The target is a rhodanese from a Flavobacteriaceae bacterium: MDLDQDKWLKKFNHSKNSKIIDVRTPQEFQEFRIPNSVNVDFYDPQNFIKKITPLNKEAYYFLYCKSGVRSNNSCTIMKDMGFKNVYNLVGGISDWSGEVLK

The starting binder is a nanobody, numbered sequentially rather than by an antibody scheme: DVQLVESGGGLVHPGGSLRLSCAASGRRFSIYPIGWFRQAPGKDREFVAAISSSGGSTYYADSVQGRFTISRDNDKNSVYLQMNSLKPEDTAVYYCAAGLMDRDLTKESWYAYWGRGTQVTVSS

Folding the sequences together gives this model.
């Protein structure tokens, strides 16, 4: 489900068992990232599936990438895998006006 | 999960034809681009053909261009590789694979799911 950043962050803060997943490359993640995110690189598809498959499919996942394209694709794949609550950050970190870590 | 099963392999004389099938068990085969790769004994696995998730784009290795045709039937959750004018050099285990996005479909590392393979032997 595509959410603008205000709705995305609000829903993250009000969801139990929520995780933020950064699906960018490790290099992108190390330079600049949203707080509380974990990195699972979508451009490494075998590892992406390996890391996503054992996750609790009833929990809440908040995905982002640079522009929202990789993370939209990631959400589509995760929904096909049976994940119930998967939310994409529209515009990605490029449009993000909230807190970031270096 | 997507589970891929190849079929249609076998023994054929040079100049003959075979049709390989890749069937998926899973919810939606139509969201996955599909590639065929092959590995001859003692060789690296190499790209053969790929088709985009919608079926709108197809890609072929130079060695099979004009002889092989990849197609998909999303209603049957299947992808096919029609192999014509087969040569001894086409002898290999053929694998189907599913990627996660319509990008770089000739690159083996871009594929997340792999079948177990089907043997094709072209014997003179």

All structures and binding effects here are computed predictions, and none has been tested by experiment.

The first mutant carries R28I in the binder's CDR1, where the arginine only grazes target T76 and D80. The swap is predicted to strengthen binding. I28 makes a backbone hydrogen bond to D80, so the benefit may come from how the loop sits. This mutant becomes the reference, the best design so far, on which further swaps are made and judged.

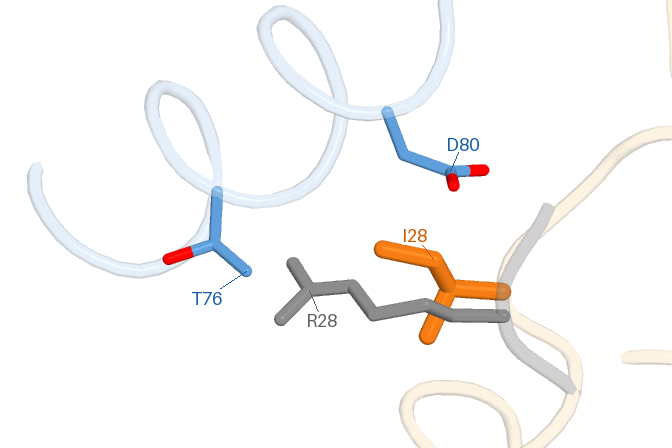
R28I beside target T76 and D80, with the old side chain gray, the new one orange and target residues blue. Dashes in these pictures mark polar contacts in a single prediction; the text counts only contacts that most of the models share.

L100F changes a CDR3 leucine that rests against a hydrophobic patch of target F42, P45, F48, I49 and I77. With this swap, the modeled association seems to deteriorate. Phenylalanine reaches the same residues, so its larger, rigid ring probably fits them less well.

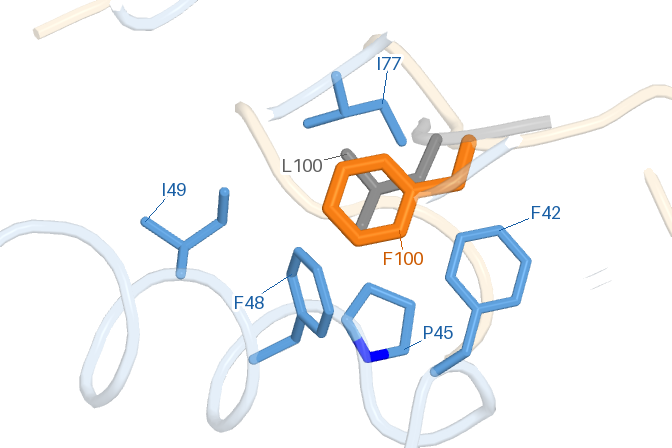
L100F among target F42, P45, F48, I49 and I77.

L100D replaces the same patch-facing leucine with aspartate. Per the model, it probably impairs recognition of the target severely. No reliable bound arrangement emerges, plausibly because burying a charge among nonpolar side chains is costly.

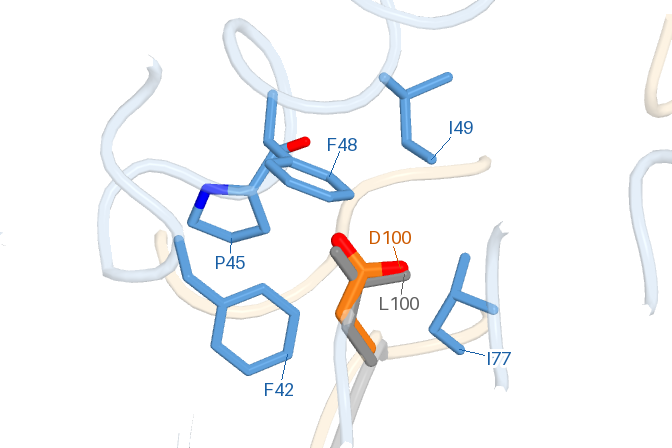
L100D laid onto the reference pose, with target F42, P45, F48, I49 and I77.

Y111W alters a CDR3 residue that makes a backbone hydrogen bond to target Q46. Judged against the reference, this mutant's predicted hold is looser. The backbone bond survives, and the contacts do not explain the loss.

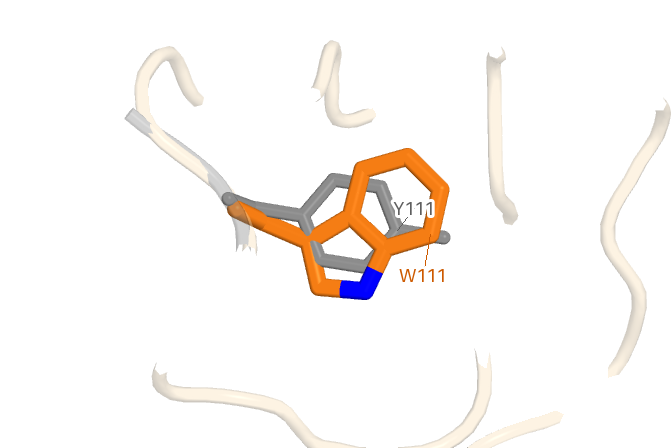
Y111W, with no target residue near enough to be drawn.

Y32P replaces a CDR1 tyrosine that lies against target D80 and hydrogen-bonds to it. The computed binding call is a large loss. The model cannot place the binder with confidence. Proline lacks the hydroxyl and may also distort the loop.

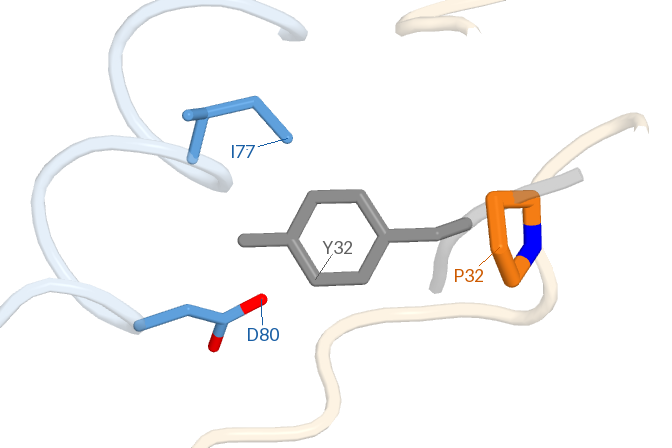
Y32P near target I77 and D80.

L100R puts arginine where the binder's leucine meets the target's hydrophobic patch. The swap is predicted to weaken binding greatly. The pose becomes uncertain, as with aspartate, which suggests that the patch accepts neither sign of charge.

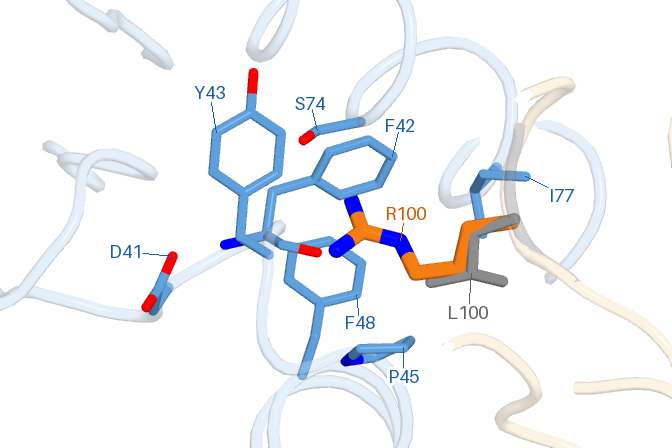
L100R laid onto the reference pose, with target residues including F42, P45, F48 and I77.

I31Y+W110M changes two binder loops: I31 touches target T76 and D80, while W110 touches target Y43 and P45. With both swaps, the modeled association seems to hold about level, so the reference stays. Y31 hydrogen-bonds to target N73 and contacts T76 and I77, while M110 keeps only P45. Other contacts appear, such as binder A112 with target I49, but binder R103 loses its hydrogen bond to Y43. Gains and losses may cancel.

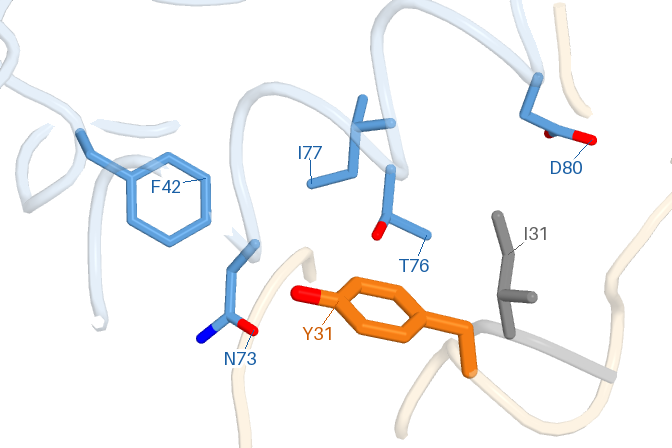
I31Y with target F42, N73, T76, I77 and D80.

R27M+Y32W replaces binder R27, which forms a salt bridge with target D80 and touches target M81, and binder Y32, which hydrogen-bonds to D80. Per the model, the pair probably impairs recognition severely. No dependable pose results. Disturbing two partners of D80 is a likely cause, though the blame cannot be divided.

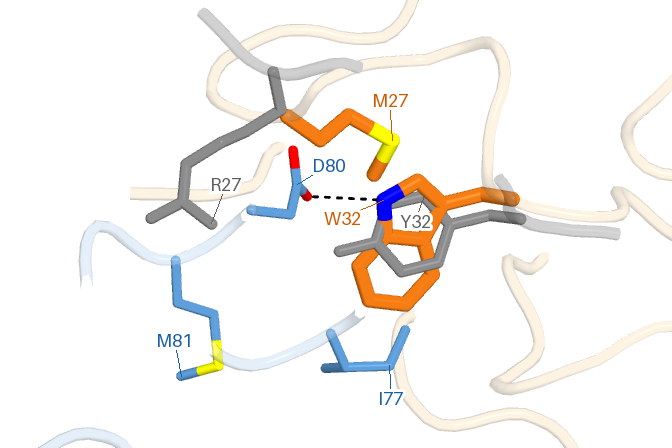
R27M+Y32W near target I77, D80 and M81.

I28A+Y32K changes two binder residues that hydrogen-bond to target D80, I28 through its backbone. Against the reference, the predicted hold is far looser. K32 gains a salt bridge to D80 and binder S30 a hydrogen bond, but A28 hardly reaches it and binder R27 loses its own bridge. A complementary charge apparently cannot replace the earlier arrangement.

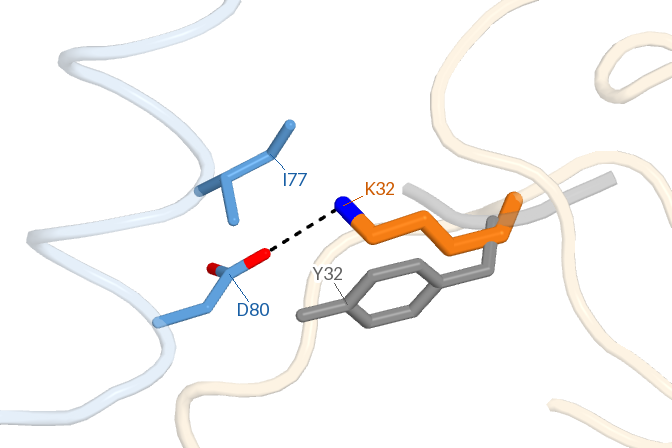
Y32K beside target I77 and D80.

A112S adds a hydroxyl to a CDR3 alanine that sits against target P45. The computed call for binding is a large loss. This comes despite a new hydrogen bond from S112 to the P45 backbone, which perhaps fails to repay the cost of stripping water from the hydroxyl.

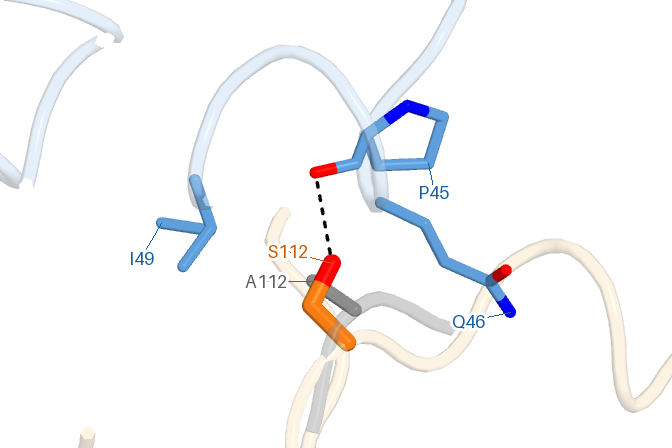
A112S with target P45, Q46 and I49.

I31Y+S53K changes binder I31, which touches target T76 and D80, and CDR2 residue S53, which has no lasting target contact. The pair is predicted to strengthen binding. Y31 keeps the same partners, and K53 hydrogen-bonds to target N73. The wider footprint may help, although neither swap is tested alone. Both enter the reference, joining R28I.

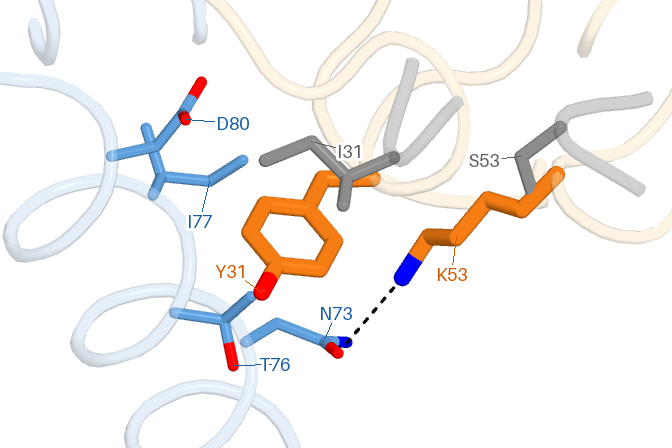
I31Y+S53K with target N73, T76, I77 and D80.

R27I replaces the binder arginine that lies along target D80 and M81 and pairs with the D80 charge. With this swap, the modeled association seems to weaken. I27 only brushes D80 and is probably too short to cover the same surface, even though binder I28 now leans on D80.

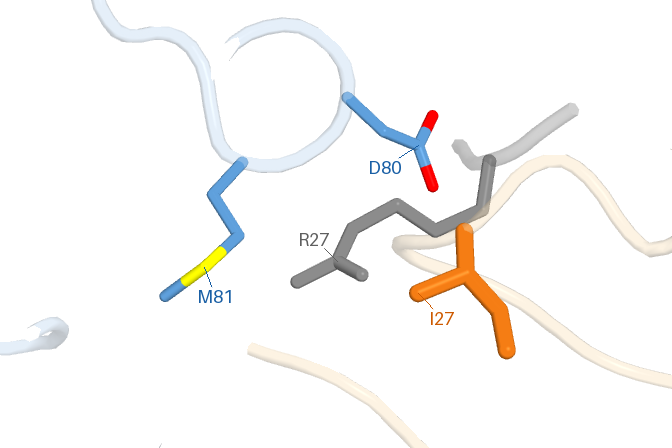
R27I near target D80 and M81.

A112S+Y113W alters CDR3 neighbors that touch target P45 and I49, respectively. Per the model, recognition probably suffers greatly. The binder has no trustworthy placement. A112S alone already gives a large loss, so the tryptophan's own effect is unknown.

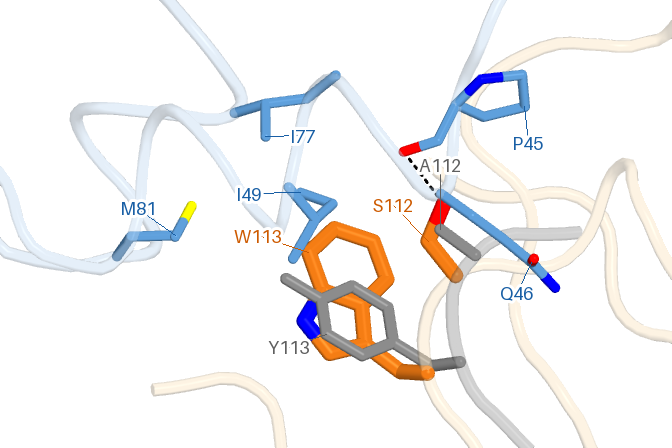
A112S+Y113W with target P45, Q46, I49, I77 and M81.

Y32L replaces the binder tyrosine that now contacts target I77 as well as hydrogen-bonding to target D80. Judged against the reference, the mutant's computed grip is far looser. L32 makes no persistent contact, and binder R27 and I28 lose interactions too, suggesting that the tyrosine helps position CDR1.

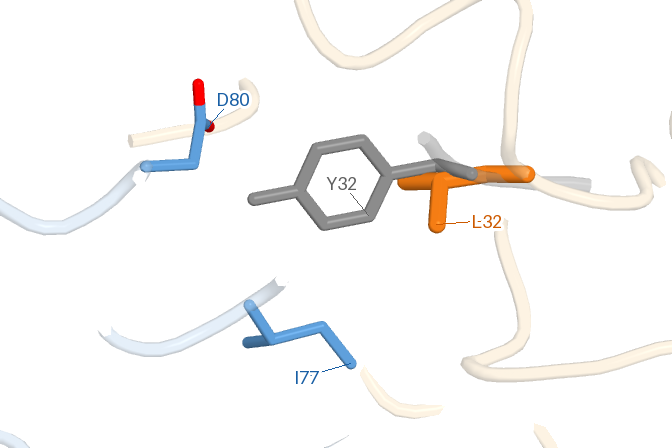
Y32L near target I77 and D80.

R27Y puts an aromatic ring in place of the binder arginine that contacts target D80 and M81. The predicted binding call is a large loss. Y27 scarcely meets D80, and the backbone bond from binder I28 disappears. The ring may be unable to follow the flexible arginine's path.

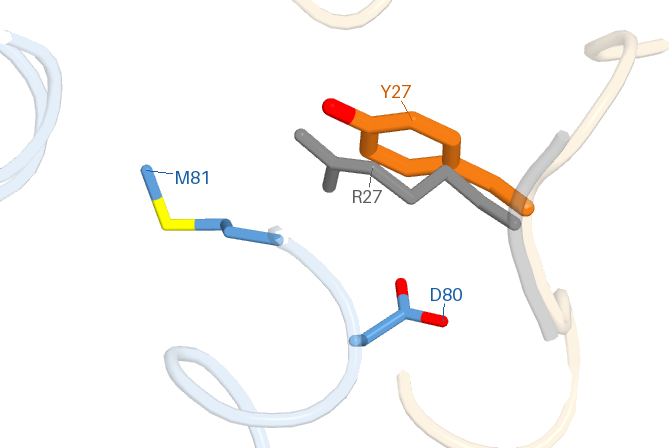
R27Y beside target D80 and M81.

W110M, now on its own, replaces a CDR3 tryptophan that touches only target Y43 in this reference. The swap is predicted to strengthen binding. M110 meets target P45 and binder A112 gains target I49, although the binder loses its R27 salt bridge and R103 hydrogen bond. The slimmer side chain may let CDR3 settle onto the hydrophobic patch. W110M joins the reference.

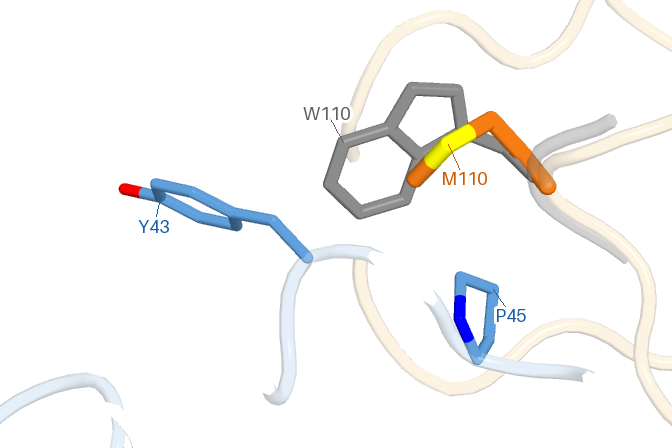
W110M with target Y43 and P45.

Y32F+L100M removes the binder hydroxyl that bonds to target D80 and changes the leucine on the hydrophobic patch. With these swaps, the modeled association seems to deteriorate sharply. M100 keeps all of leucine's partners, whereas F32 retains only target I77, and binder R27 and I28 lose their D80 contacts. This points toward the missing hydroxyl, but methionine may contribute.

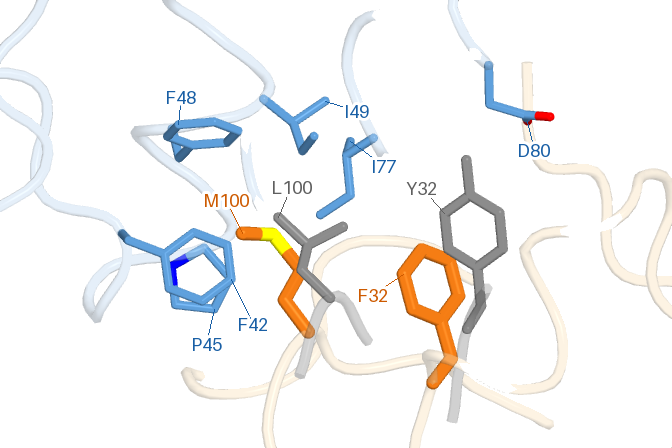
Y32F+L100M with target F42, P45, F48, I49, I77 and D80.

Y31M replaces the binder tyrosine resting on target T76 and D80. Per the model, it probably impairs recognition. M31 adds target I77 and binder R27 regains its salt bridge, but binder I28 loses its backbone bond and binder Y32 its packing against D80. The ring may help keep those neighbors seated.

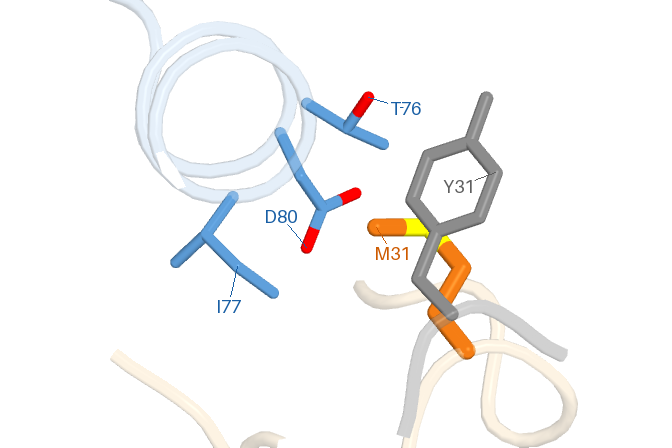
Y31M with target T76, I77 and D80.

Y32D+R103L changes binder Y32, which engages target I77 and D80, and binder R103, which lies against target Y43. Compared with the reference, the predicted hold is far looser. L103 still touches Y43, but D32 has no stable partner and other CDR1 contacts fall away. Repulsion between D32 and D80 is a plausible cause, though the swaps are not separated.

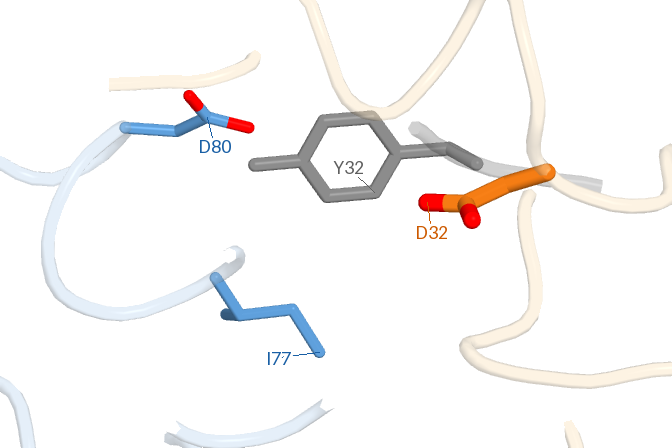
Y32D near target I77 and D80.

The best design overall is R28I+I31Y+S53K+W110M, which has a confidently modeled interface and is predicted to bind far better than the start: DVQLVESGGGLVHPGGSLRLSCAASGRIFSYYPIGWFRQAPGKDREFVAAISKSGGSTYYADSVQGRFTISRDNDKNSVYLQMNSLKPEDTAVYYCAAGLMDRDLTKESMYAYWGRGTQVTVSS

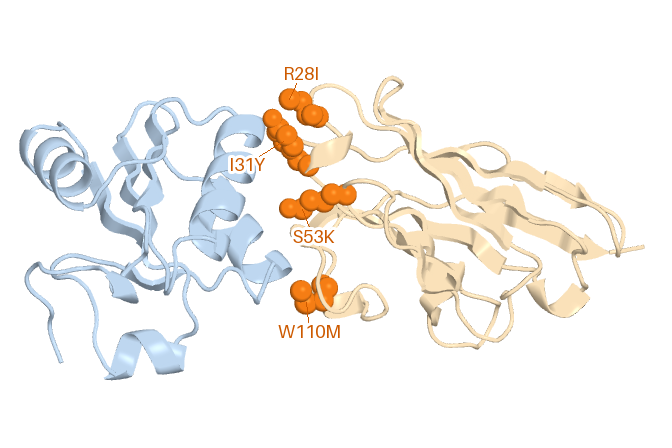
The final complex, with the target pale blue, the binder pale orange and the side chains changed from the start as orange spheres.

The predictions favor a binder that covers the target's F42, P45, F48, I49 and I77 with well-fitted nonpolar side chains. Leucine does best among the residues tried at binder position 100, supported by a small alanine at 112 and, in the final background, methionine at 110. Around them, binder M101, R103 and Y113 cover target F42, Y43 and I49, while binder Y111 makes a backbone bond to target Q46.

The other anchor is target D80, surrounded by CDR1. Here the predictions favor tyrosine at binder position 32 for its ring and hydroxyl, arginine at 27, isoleucine at 28 and tyrosine over methionine at 31. The salt bridge to D80 appears dispensable, since the best design lacks it. Binder K53 has no steady contact in the final model, so its contribution is uncertain.

On the binder, the predictions argue against charge or phenylalanine at 100, serine at 112, tryptophan at 111, and isoleucine or tyrosine at 27. Every mutant that replaces Y32, alone or in a pair, is predicted to bind far worse.